# Reshaping a nanobody against a Rho-GAP domain

The surface covered by this nanobody was a patch of helices and neighbouring loops on a Rho-GAP domain-containing protein, with charged, polar and hydrophobic side chains lying close together. All structures and binding effects described here were computed, not measured.

Target sequence: VWWLALLPHSSKVWVQIHHQASLSGVCMFSLCLQNVFGCDLATLCSHEKTTVPSFVQKCIHAVERRGLDIDGLYRVSGNLAVIQKLRFKADHGKINQRWEDVHVITGALKLFFRELPEPLFPYSHFNKFISMRDLIESLPDPNHDTMRLLFGHLHRFAAPFTSVLFIEYGQDNRMTVQNVAIVFGPTLLRPEMESGNIAMYMVFQNQIVEFILNEYNYLFQ

Starting nanobody: EVKLVESGGGLVQPGGSLRLSCAASGSISIFRMIGWYRQTPGKQRDLVADILSEGWTFYGDSVKGRFTISRDNTKNTVYLQMNSLKPEDTAVYYCYGITLANKKYWGQGTQVTVSS

The predicted pose of the binder on its target:
Amino acid sequence: VWWLALLPHSSKVWVQIHHQASLSGVCMFSLCLQNVFGCDLATLCSHEKTTVPSFVQKCIHAVERRGLDIDGLYRVSGNLAVIQKLRFKADHGKINQRWEDVHVITGALKLFFRELPEPLFPYSHFNKFISMRDLIESLPDPNHDTMRLLFGHLHRFAAPFTSVLFIEYGQDNRMTVQNVAIVFGPTLLRPEMESGNIAMYMVFQNQIVEFILNEYNYLFQ
Amino acid sequence: EVKLVESGGGLVQPGGSLRLSCAASGSISIFRMIGWYRQTPGKQRDLVADILSEGWTFYGDSVKGRFTISRDNTKNTVYLQMNSLKPEDTAVYYCYGITLANKKYWGQGTQVTVSS
């Protein structure tokens, strides 16, 4: 072990352990294969033989089953200790089927996306000046299918709309497209550059999420 | 008012197959989630399979790989193809749906019995 280096930047903590580097490599590989949280999206999906992580599917399925009219869905905080317990159980391959509080489920889902090594919307697509449709079509399968599932879920409850639906969710859950974008912008889109204008990046993040929600059917169907 | 009506249950030998149908009295497209639960006496209803409006399917662990859920919008029907049936699959199977308006509907159930 040579040193432990901590970078106090907003995005990274570096740990480097010298000695037994071959064992370190095996340990890192093993941990990635077993962990759900903090695992590269493509790697996780490859091991599960899916295009959407099982954890994401289960969380969204649970929320859809509970109801989309729950006030403050994705905005209200669940109990942090229970969220961390759920995270721990997911990483150790045992998920307790007694997910009692929907705000714990949505909190764990948000945490899953925030802990991805690369955000759901990949860095390589973040700075392109091409149509959003072309960007969506060019995504790797895990990113595309996970975005399709997640945004399909979000757009069903985020506004009192699609012009063909006469659904009354908006008054019950009080979640607008703007509220969802504030939550999911920084969660799903992180710029690779750290020293830029944070206020400008946050507006851009929100605008992208709002666009995808409003144009979901065009972008994915 | 929408009603869900199951059919296709019955007696089958282990290793056999059955296909359950769930017909909606209205348009099946009003459901954001529709599928199947099953119940054995003295136990709570367990998820068998369901399908979201985007076509995404979800299966209970005990049936994954053996059962397939599908939807035919032209016939307003959801199907459950059950293969490689085991005695533990014996249960009353219920169709279940949640509409875009968050209304929940259950069918009356159909008995599936797997025994030699």
């Amino acid at each position: 072990v040579w040193w432990l280096a901590l970078l106090p930047h907003s995005s990274k903590v570096w740990v480097q352990i010298h000695h037994q580097a071959s064992l370190s490599g095996v340990c890192m590989f093993s941990l990635c294969l077993q962990n759900v949280f903090g695992c590269d999206l493509a790697t996780l999906c490859s091991h599960e033989k899916t295009t959407v992580p099982s954890f994401v599917q289960k969380c969204i399925h649970a929320v859809e089953r509970r109801g989309l009219d729950i006030d403050g869905l994705y905005r209200v905080s669940g109990n942090l200790a229970v969220i961390q317990k759920l995270r721990f159980k997911a990483d150790h391959g045992k998920i307790n089927q007694r997910w009692e509080d929907v705000h714990v489920i949505t909190g764990a889902l948000k945490l899953f996306f925030r802990e991805l090594p690369e955000p759901l919307f990949p860095y390589s697509h973040f700075n392109k000046f091409i149509s959003m449709r072309d960007l969506i079509e060019s995504l790797p399968d895990p990113n595309h299918d996970t975005m399709r599932l997640l945004f399909g879920h979000l757009h069903r409850f985020a506004a009192p709309f699609t012009s063909v639906l006469f659904i009354e969710y908006g008054q019950d859950n009080r979640m607008t497209v703007q509220n969802v974008a504030i939550v999911f912008g920084p969660t799903l889109l992180r710029p690779e550059m750290e020293s830029g204008n944070i206020a400008m990046y946050m507006v851009f993040q929100n605008q992208i999420v709002e666009f995808i929600l409003n144009e979901y059917n065009y972008l994915f169907q | 008012e929408v009603k869900l009506v199951e059919s296709g249950g019955g007696l089958v030998q282990p290793g056999g197959s059955l296909r359950l149908s769930c017909a909606a009295s209205g348009s099946i497209s009003i459901f954001r989630m529709i599928g199947w639960y099953r119940q054995t006496p003295g136990k709570q209803r367990d998820l068998v399979a369901d399908i979201l409006s985007e076509g995404w399917t979800f299966y209970g662990d005990s049936v994954k790989g053996r059962f397939t859920i599908s939807r035919d919008n032209t016939k307003n029907t959801v199907y459950l193809q059950m293969n490689s049936l085991k005695p533990e699959d014996t249960a009353v199977y219920y169709c279940y749906g949640i509409t875009l308006a968050n209304k929940k509907y259950w069918g009356q159930g159909t008995q599936v019995t797997v025994s030699s």

A script made each round's changes to the best design so far, the incumbent.

## Round 1: R32V

Binder R32, in the CDR1 loop, formed a salt bridge with target E64, hydrogen-bonded to the E64 backbone and Y169, and rested against L68. When introduced into this binder, R32V was predicted to impair binding.

No reliable bound pose emerged, and the starting design stayed. Valine probably lacked the reach and polar groups to replace arginine.

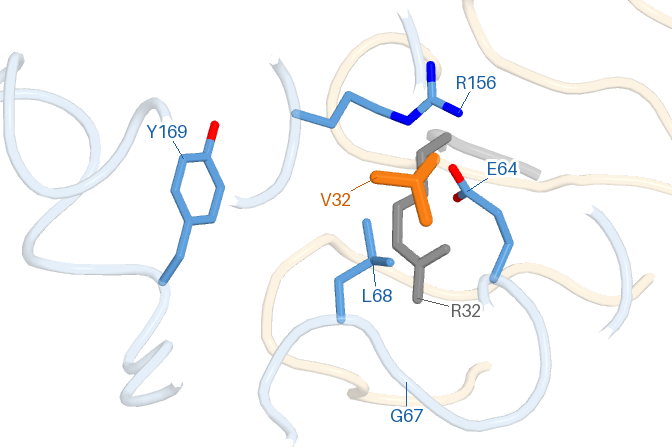
R32V near target E64, L68 and Y169, with the old side chain gray, the new one orange and target residues blue. In every panel, a dashed line is a polar contact in that particular model; some don't hold up in repeat predictions, and the text doesn't count them.

## Round 2: D50E

Binder D50, in CDR2, lay against target H61 and hydrogen-bonded to it. The predicted affinity of D50E was similar to that of the incumbent, which was kept.

Glutamate preserved the hydrogen bond but not the packing, suggesting that either acid could serve H61.

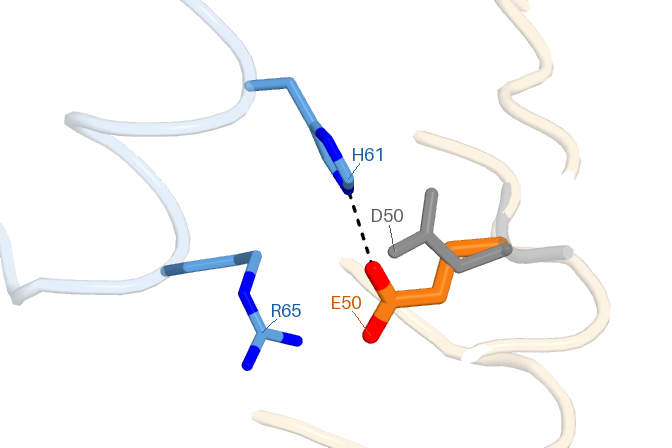
D50E beside target H61 and R65.

## Round 3: R32K

Lysine replaced the binder arginine that touched target E64, L68 and Y169, keeping its positive charge. Modelled binding trailed far behind the incumbent's.

The variant could not be placed confidently and was dropped. Charge alone seemed insufficient, perhaps because arginine's flat guanidinium group offers more hydrogen-bonding options.

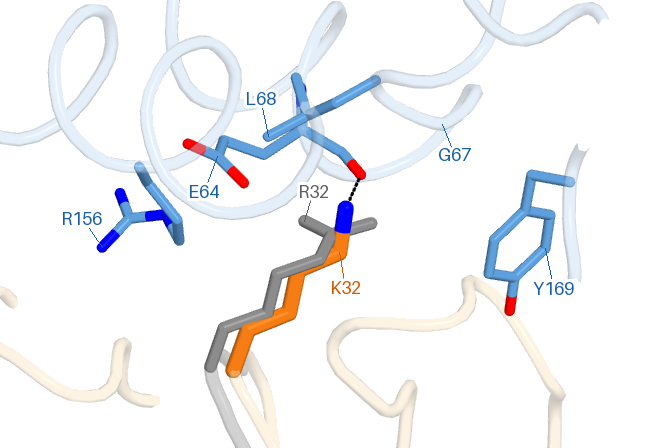
R32K near target E64, L68 and Y169.

## Round 4: R32Y and M33D

Binder R32, partner of target E64, became tyrosine, while binder M33, which lay against target H61, E64 and R65, became aspartate. Introducing the pair was expected to lower binding sharply.

With no dependable pose and both changes made together, neither could be singled out. Both were discarded.

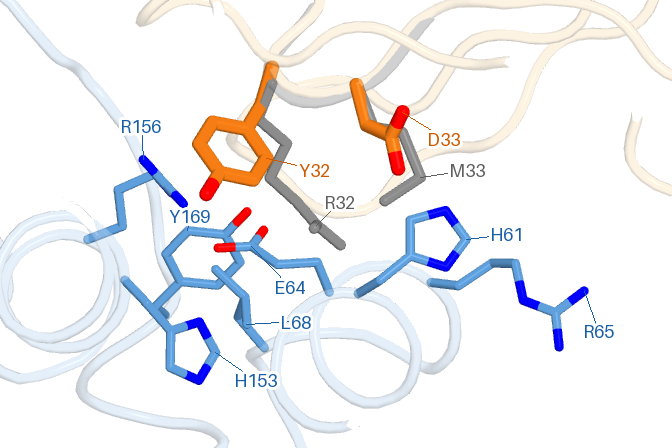
R32Y and M33D laid onto the earlier design's pose, near target H61, E64, R65 and Y169.

## Round 5: E54D

Binder E54, in CDR2, formed a salt bridge with target R156, touched G152 and hydrogen-bonded to R148 through its own backbone. E54D was predicted to strengthen binding and joined the incumbent.

Aspartate kept the R156 and R148 links. Elsewhere, binder L47, D61 and K104 gained contacts with target H61, K58 and R65 respectively, while binder M33, L52 and S53 gave some up. The shorter acid may have let the nanobody settle differently.

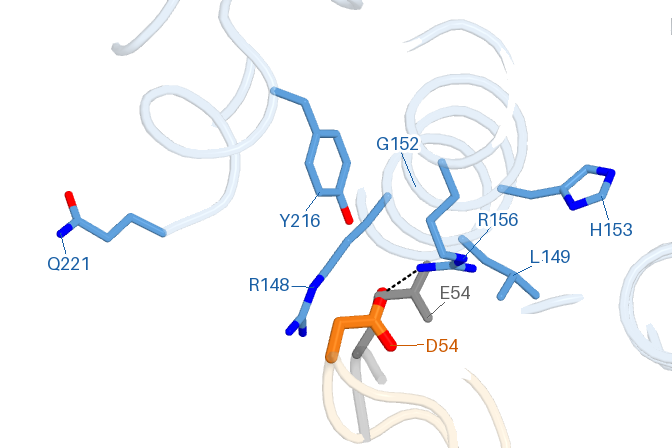
E54D among target R148, G152 and R156.

## Round 6: W56E and F58Y

In CDR2, binder W56 covered target V52, D145 and L149, and binder F58 leaned on target Q57 and H61. The takeaway for W56E with F58Y was that predicted binding deteriorated, so neither was kept.

Binder E56 retained only target L149, while the new tyrosine added target K58. Losing tryptophan's broad surface was a plausible cause, though this round did not isolate it.

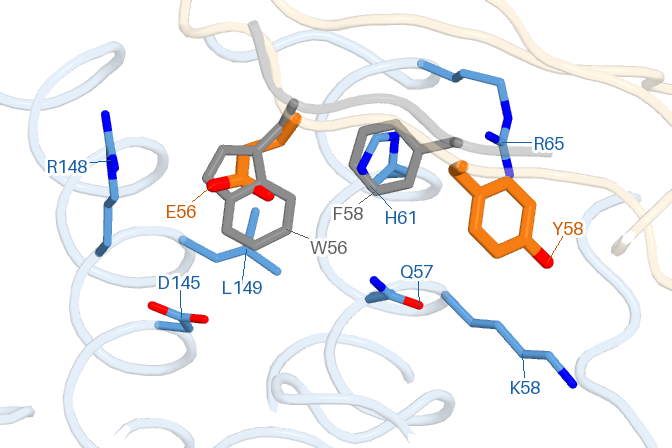
W56E and F58Y with target Q57, K58, H61 and L149.

## Round 7: R32Y

Tyrosine alone now replaced the binder arginine spanning target E64, L68 and Y169. In this binder, the change was predicted to impair binding severely.

No trustworthy pose resulted, and the incumbent stayed. A rigid, neutral ring cannot form the E64 salt bridge, which probably contributed.

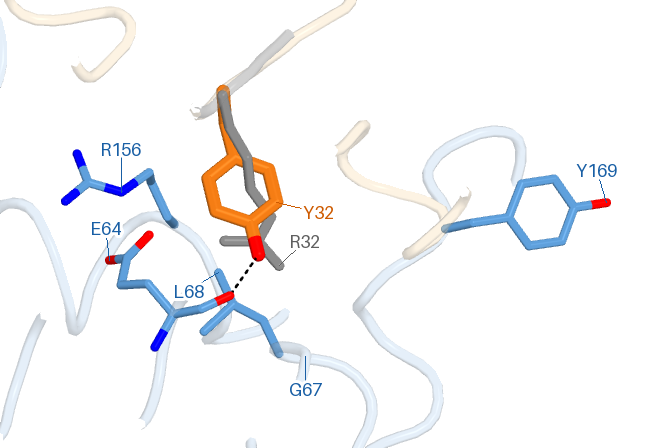
R32Y beside target E64, L68 and Y169.

## Round 8: I98H

Binder I98, in CDR3, rested against target R65. Computed affinity for I98H was lower than the incumbent's, and isoleucine remained.

Histidine only grazed target E64 and R65, and binder K104 lost its hydrogen bond to the R65 backbone. A polar ring may have suited this spot less than an aliphatic side chain, though the contacts did not settle the cause.

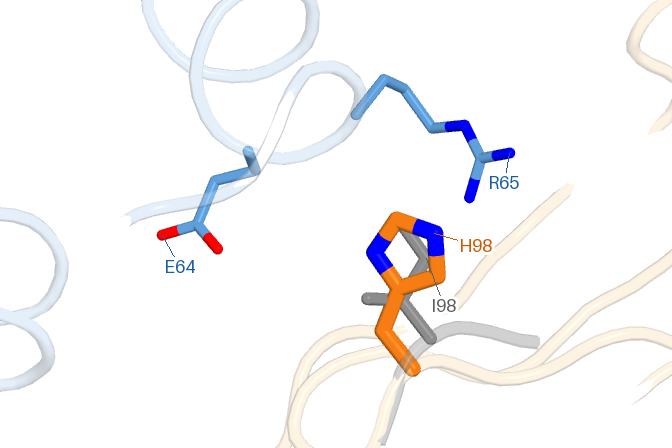
I98H next to target E64 and R65.

## Round 9: W56E

This time only binder W56 changed, removing the ring that covered target V52, D145 and L149. Predicted binding by W56E fell short of the incumbent's, and it was dropped.

Glutamate still touched target L149 and gained a salt bridge with R148, while binder Y37 lost its hold on target R65. The new charge pair apparently could not make up for lost packing.

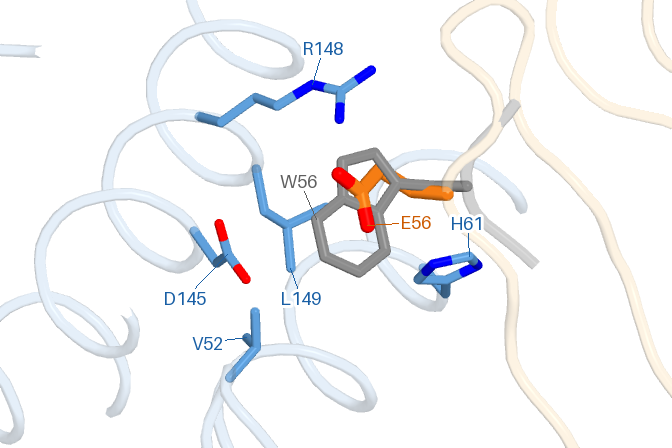
W56E among target V52, D145, R148 and L149.

## Round 10: R32L and S53V

Hydrophobic residues replaced binder R32, which paired with target E64, and binder S53, which only brushed target R156. Introducing both was expected to lower binding greatly.

The rejected variant had no convincing pose. Earlier rounds made the missing arginine the likely cause, but the effect of S53V was unresolved.

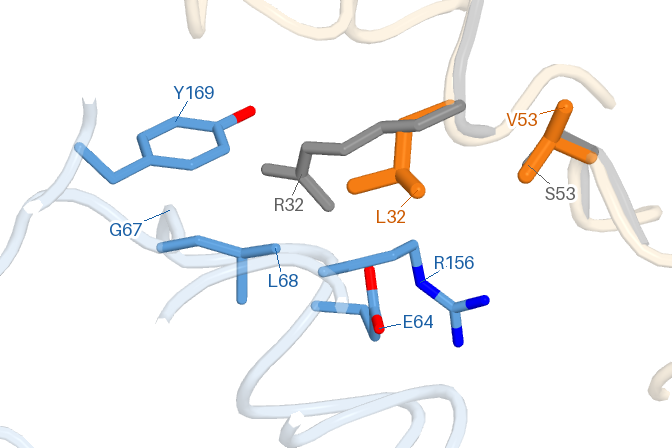
R32L and S53V laid onto the earlier design's pose, near target E64, R156 and Y169.

## Round 11: F58Y and L100A

Binder F58 touched target Q57 and H61, while the backbone of binder L100 hydrogen-bonded to target Y169. With F58Y and L100A, predicted binding held about steady, and the incumbent stayed.

Tyrosine again reached target K58, while alanine made no lasting contact. Both changes may have been tolerated, or their effects may have cancelled.

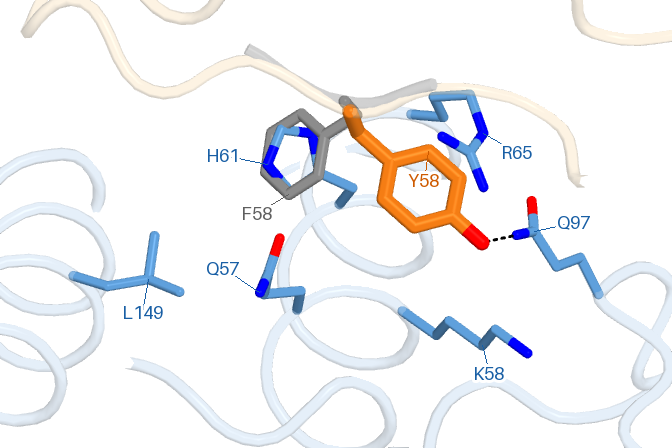
F58Y beside target Q57, K58 and H61.

## Round 12: D54L and K104Q

Binder D54 engaged target R156 and R148, and binder K104 hydrogen-bonded to the backbone of target R65. D54L with K104Q was predicted to weaken binding and was set aside.

Leucine lay against target G152 and R156 without a salt bridge, and glutamine found no consistent partner. Either loss of polar contact could have mattered.

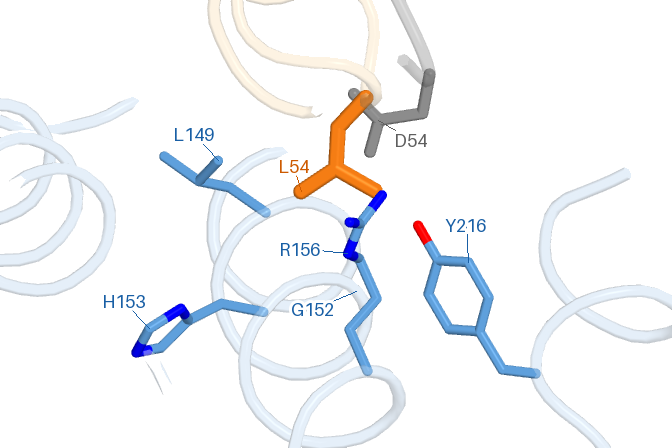
D54L near target G152 and R156.

## Round 13: R32K

Lysine was tried again, now alongside E54D, where binder R32 still contacted target E64, L68 and Y169. In this binder, R32K was predicted to impair binding, and arginine stayed.

Lysine kept only the E64 salt bridge, and binder L100 lost its hydrogen bond to target Y169. This supported the idea that arginine supplied more than charge.

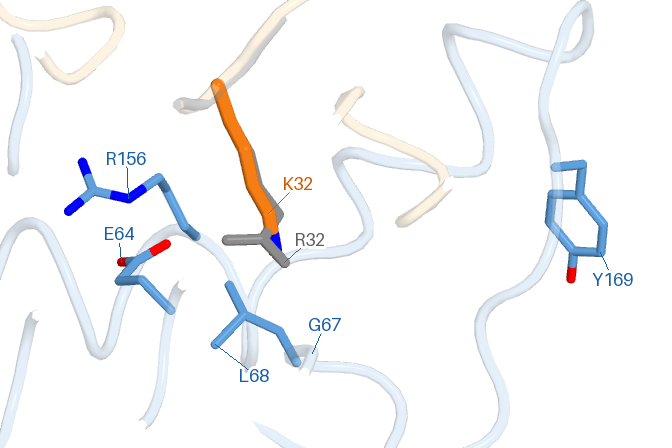
R32K with target E64, L68 and Y169.

## Round 14: T57M and I98V

Binder T57 made glancing contact with target Q57, and binder I98 sat against target R65. Predicted affinity with T57M and I98V was higher, and the variant became the incumbent.

Methionine still only skimmed Q57, and valine only grazed target E64 and R65. Binder R32 and M33 gained packing against target R156 and H61 respectively, while binder N102 and K104 lost contacts. The local contacts did not explain the gain, and neither change could take sole credit.

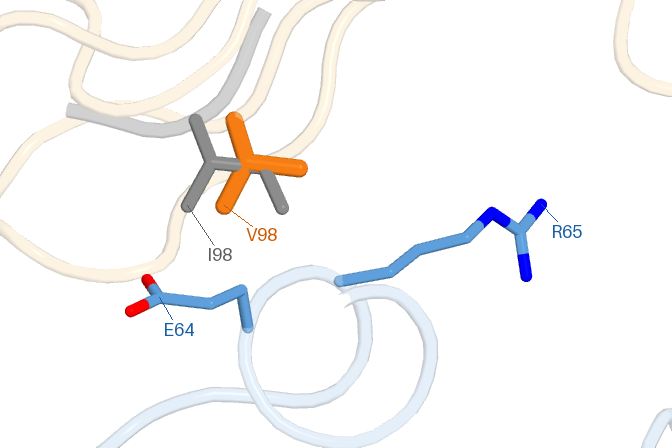
I98V beside target E64 and R65.

## Round 15: Y96T

Binder Y96, in CDR3, leaned against target R65. Modelled binding by Y96T surpassed the incumbent's, and the change was carried forward.

Threonine hydrogen-bonded to R65 through both backbone and side chain. Binder D50 gained a salt bridge to that arginine, although binder Y37 lost its hydrogen bond to it. Removing the bulky ring may have given R65 a better polar setting.

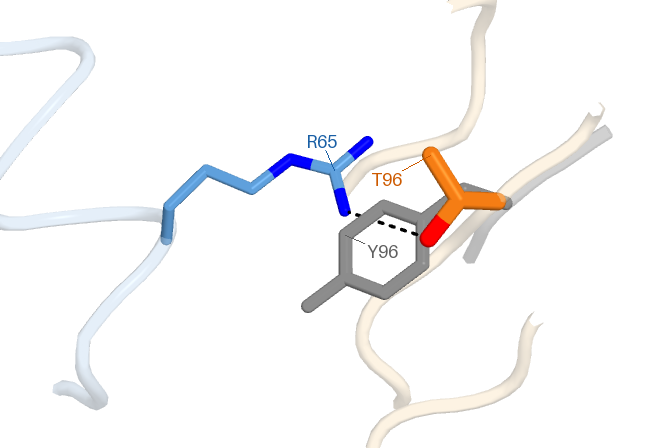
Y96T next to target R65.

## Round 16: R32K

Binder R32 now touched target R156 as well as E64, L68 and Y169. Introducing R32K was expected to lower binding, so the incumbent stood.

Lysine kept the salt bridge and backbone hydrogen bond with E64 but lost the other partners. Satisfying E64 alone was apparently not enough.

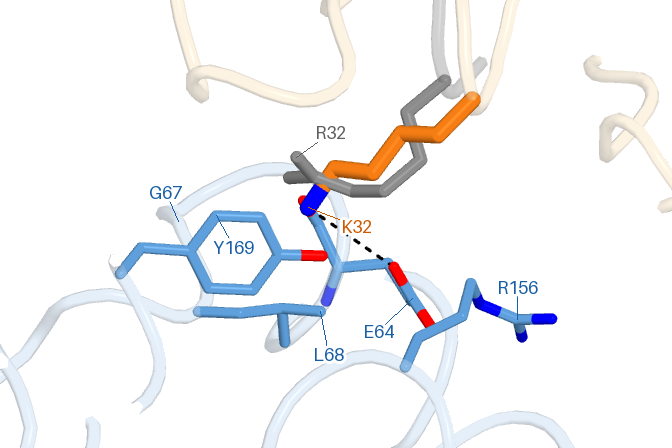
R32K among target E64, L68, R156 and Y169.

## What this target wants from a binder

The best design carried E54D, T57M, Y96T and I98V. It was predicted to bind far better than the start, with a confidently modelled interface.

Final nanobody: EVKLVESGGGLVQPGGSLRLSCAASGSISIFRMIGWYRQTPGKQRDLVADILSDGWMFYGDSVKGRFTISRDNTKNTVYLQMNSLKPEDTAVYYCTGVTLANKKYWGQGTQVTVSS

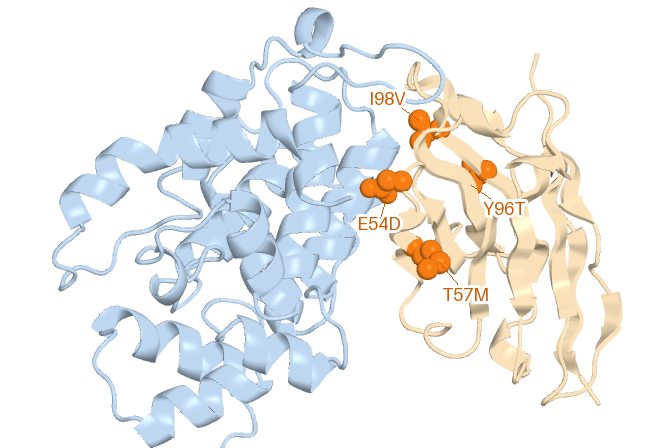
The final complex, with the target pale blue, the binder pale orange and side chains that differ from the start as orange spheres.

Above all, the predictions favored arginine at binder position 32, reaching target E64, L68, R156 and Y169. Every variant that replaced it fared worse, even with lysine.

In CDR2, they favored a short acid at 54 facing target R156, and tryptophan over glutamate at 56, against target V52 and L149. Either acid served at binder position 50 near target H61, while only aromatic residues were tried at 58.

Around target R65, they favored small, polar threonine at binder position 96. Aliphatic residues looked preferable to histidine at 98, although valine's predicted benefit was seen only together with M57. They argued against removing the charges at binder positions 54 and 104 together, and against trading tryptophan's broad packing for a new salt bridge.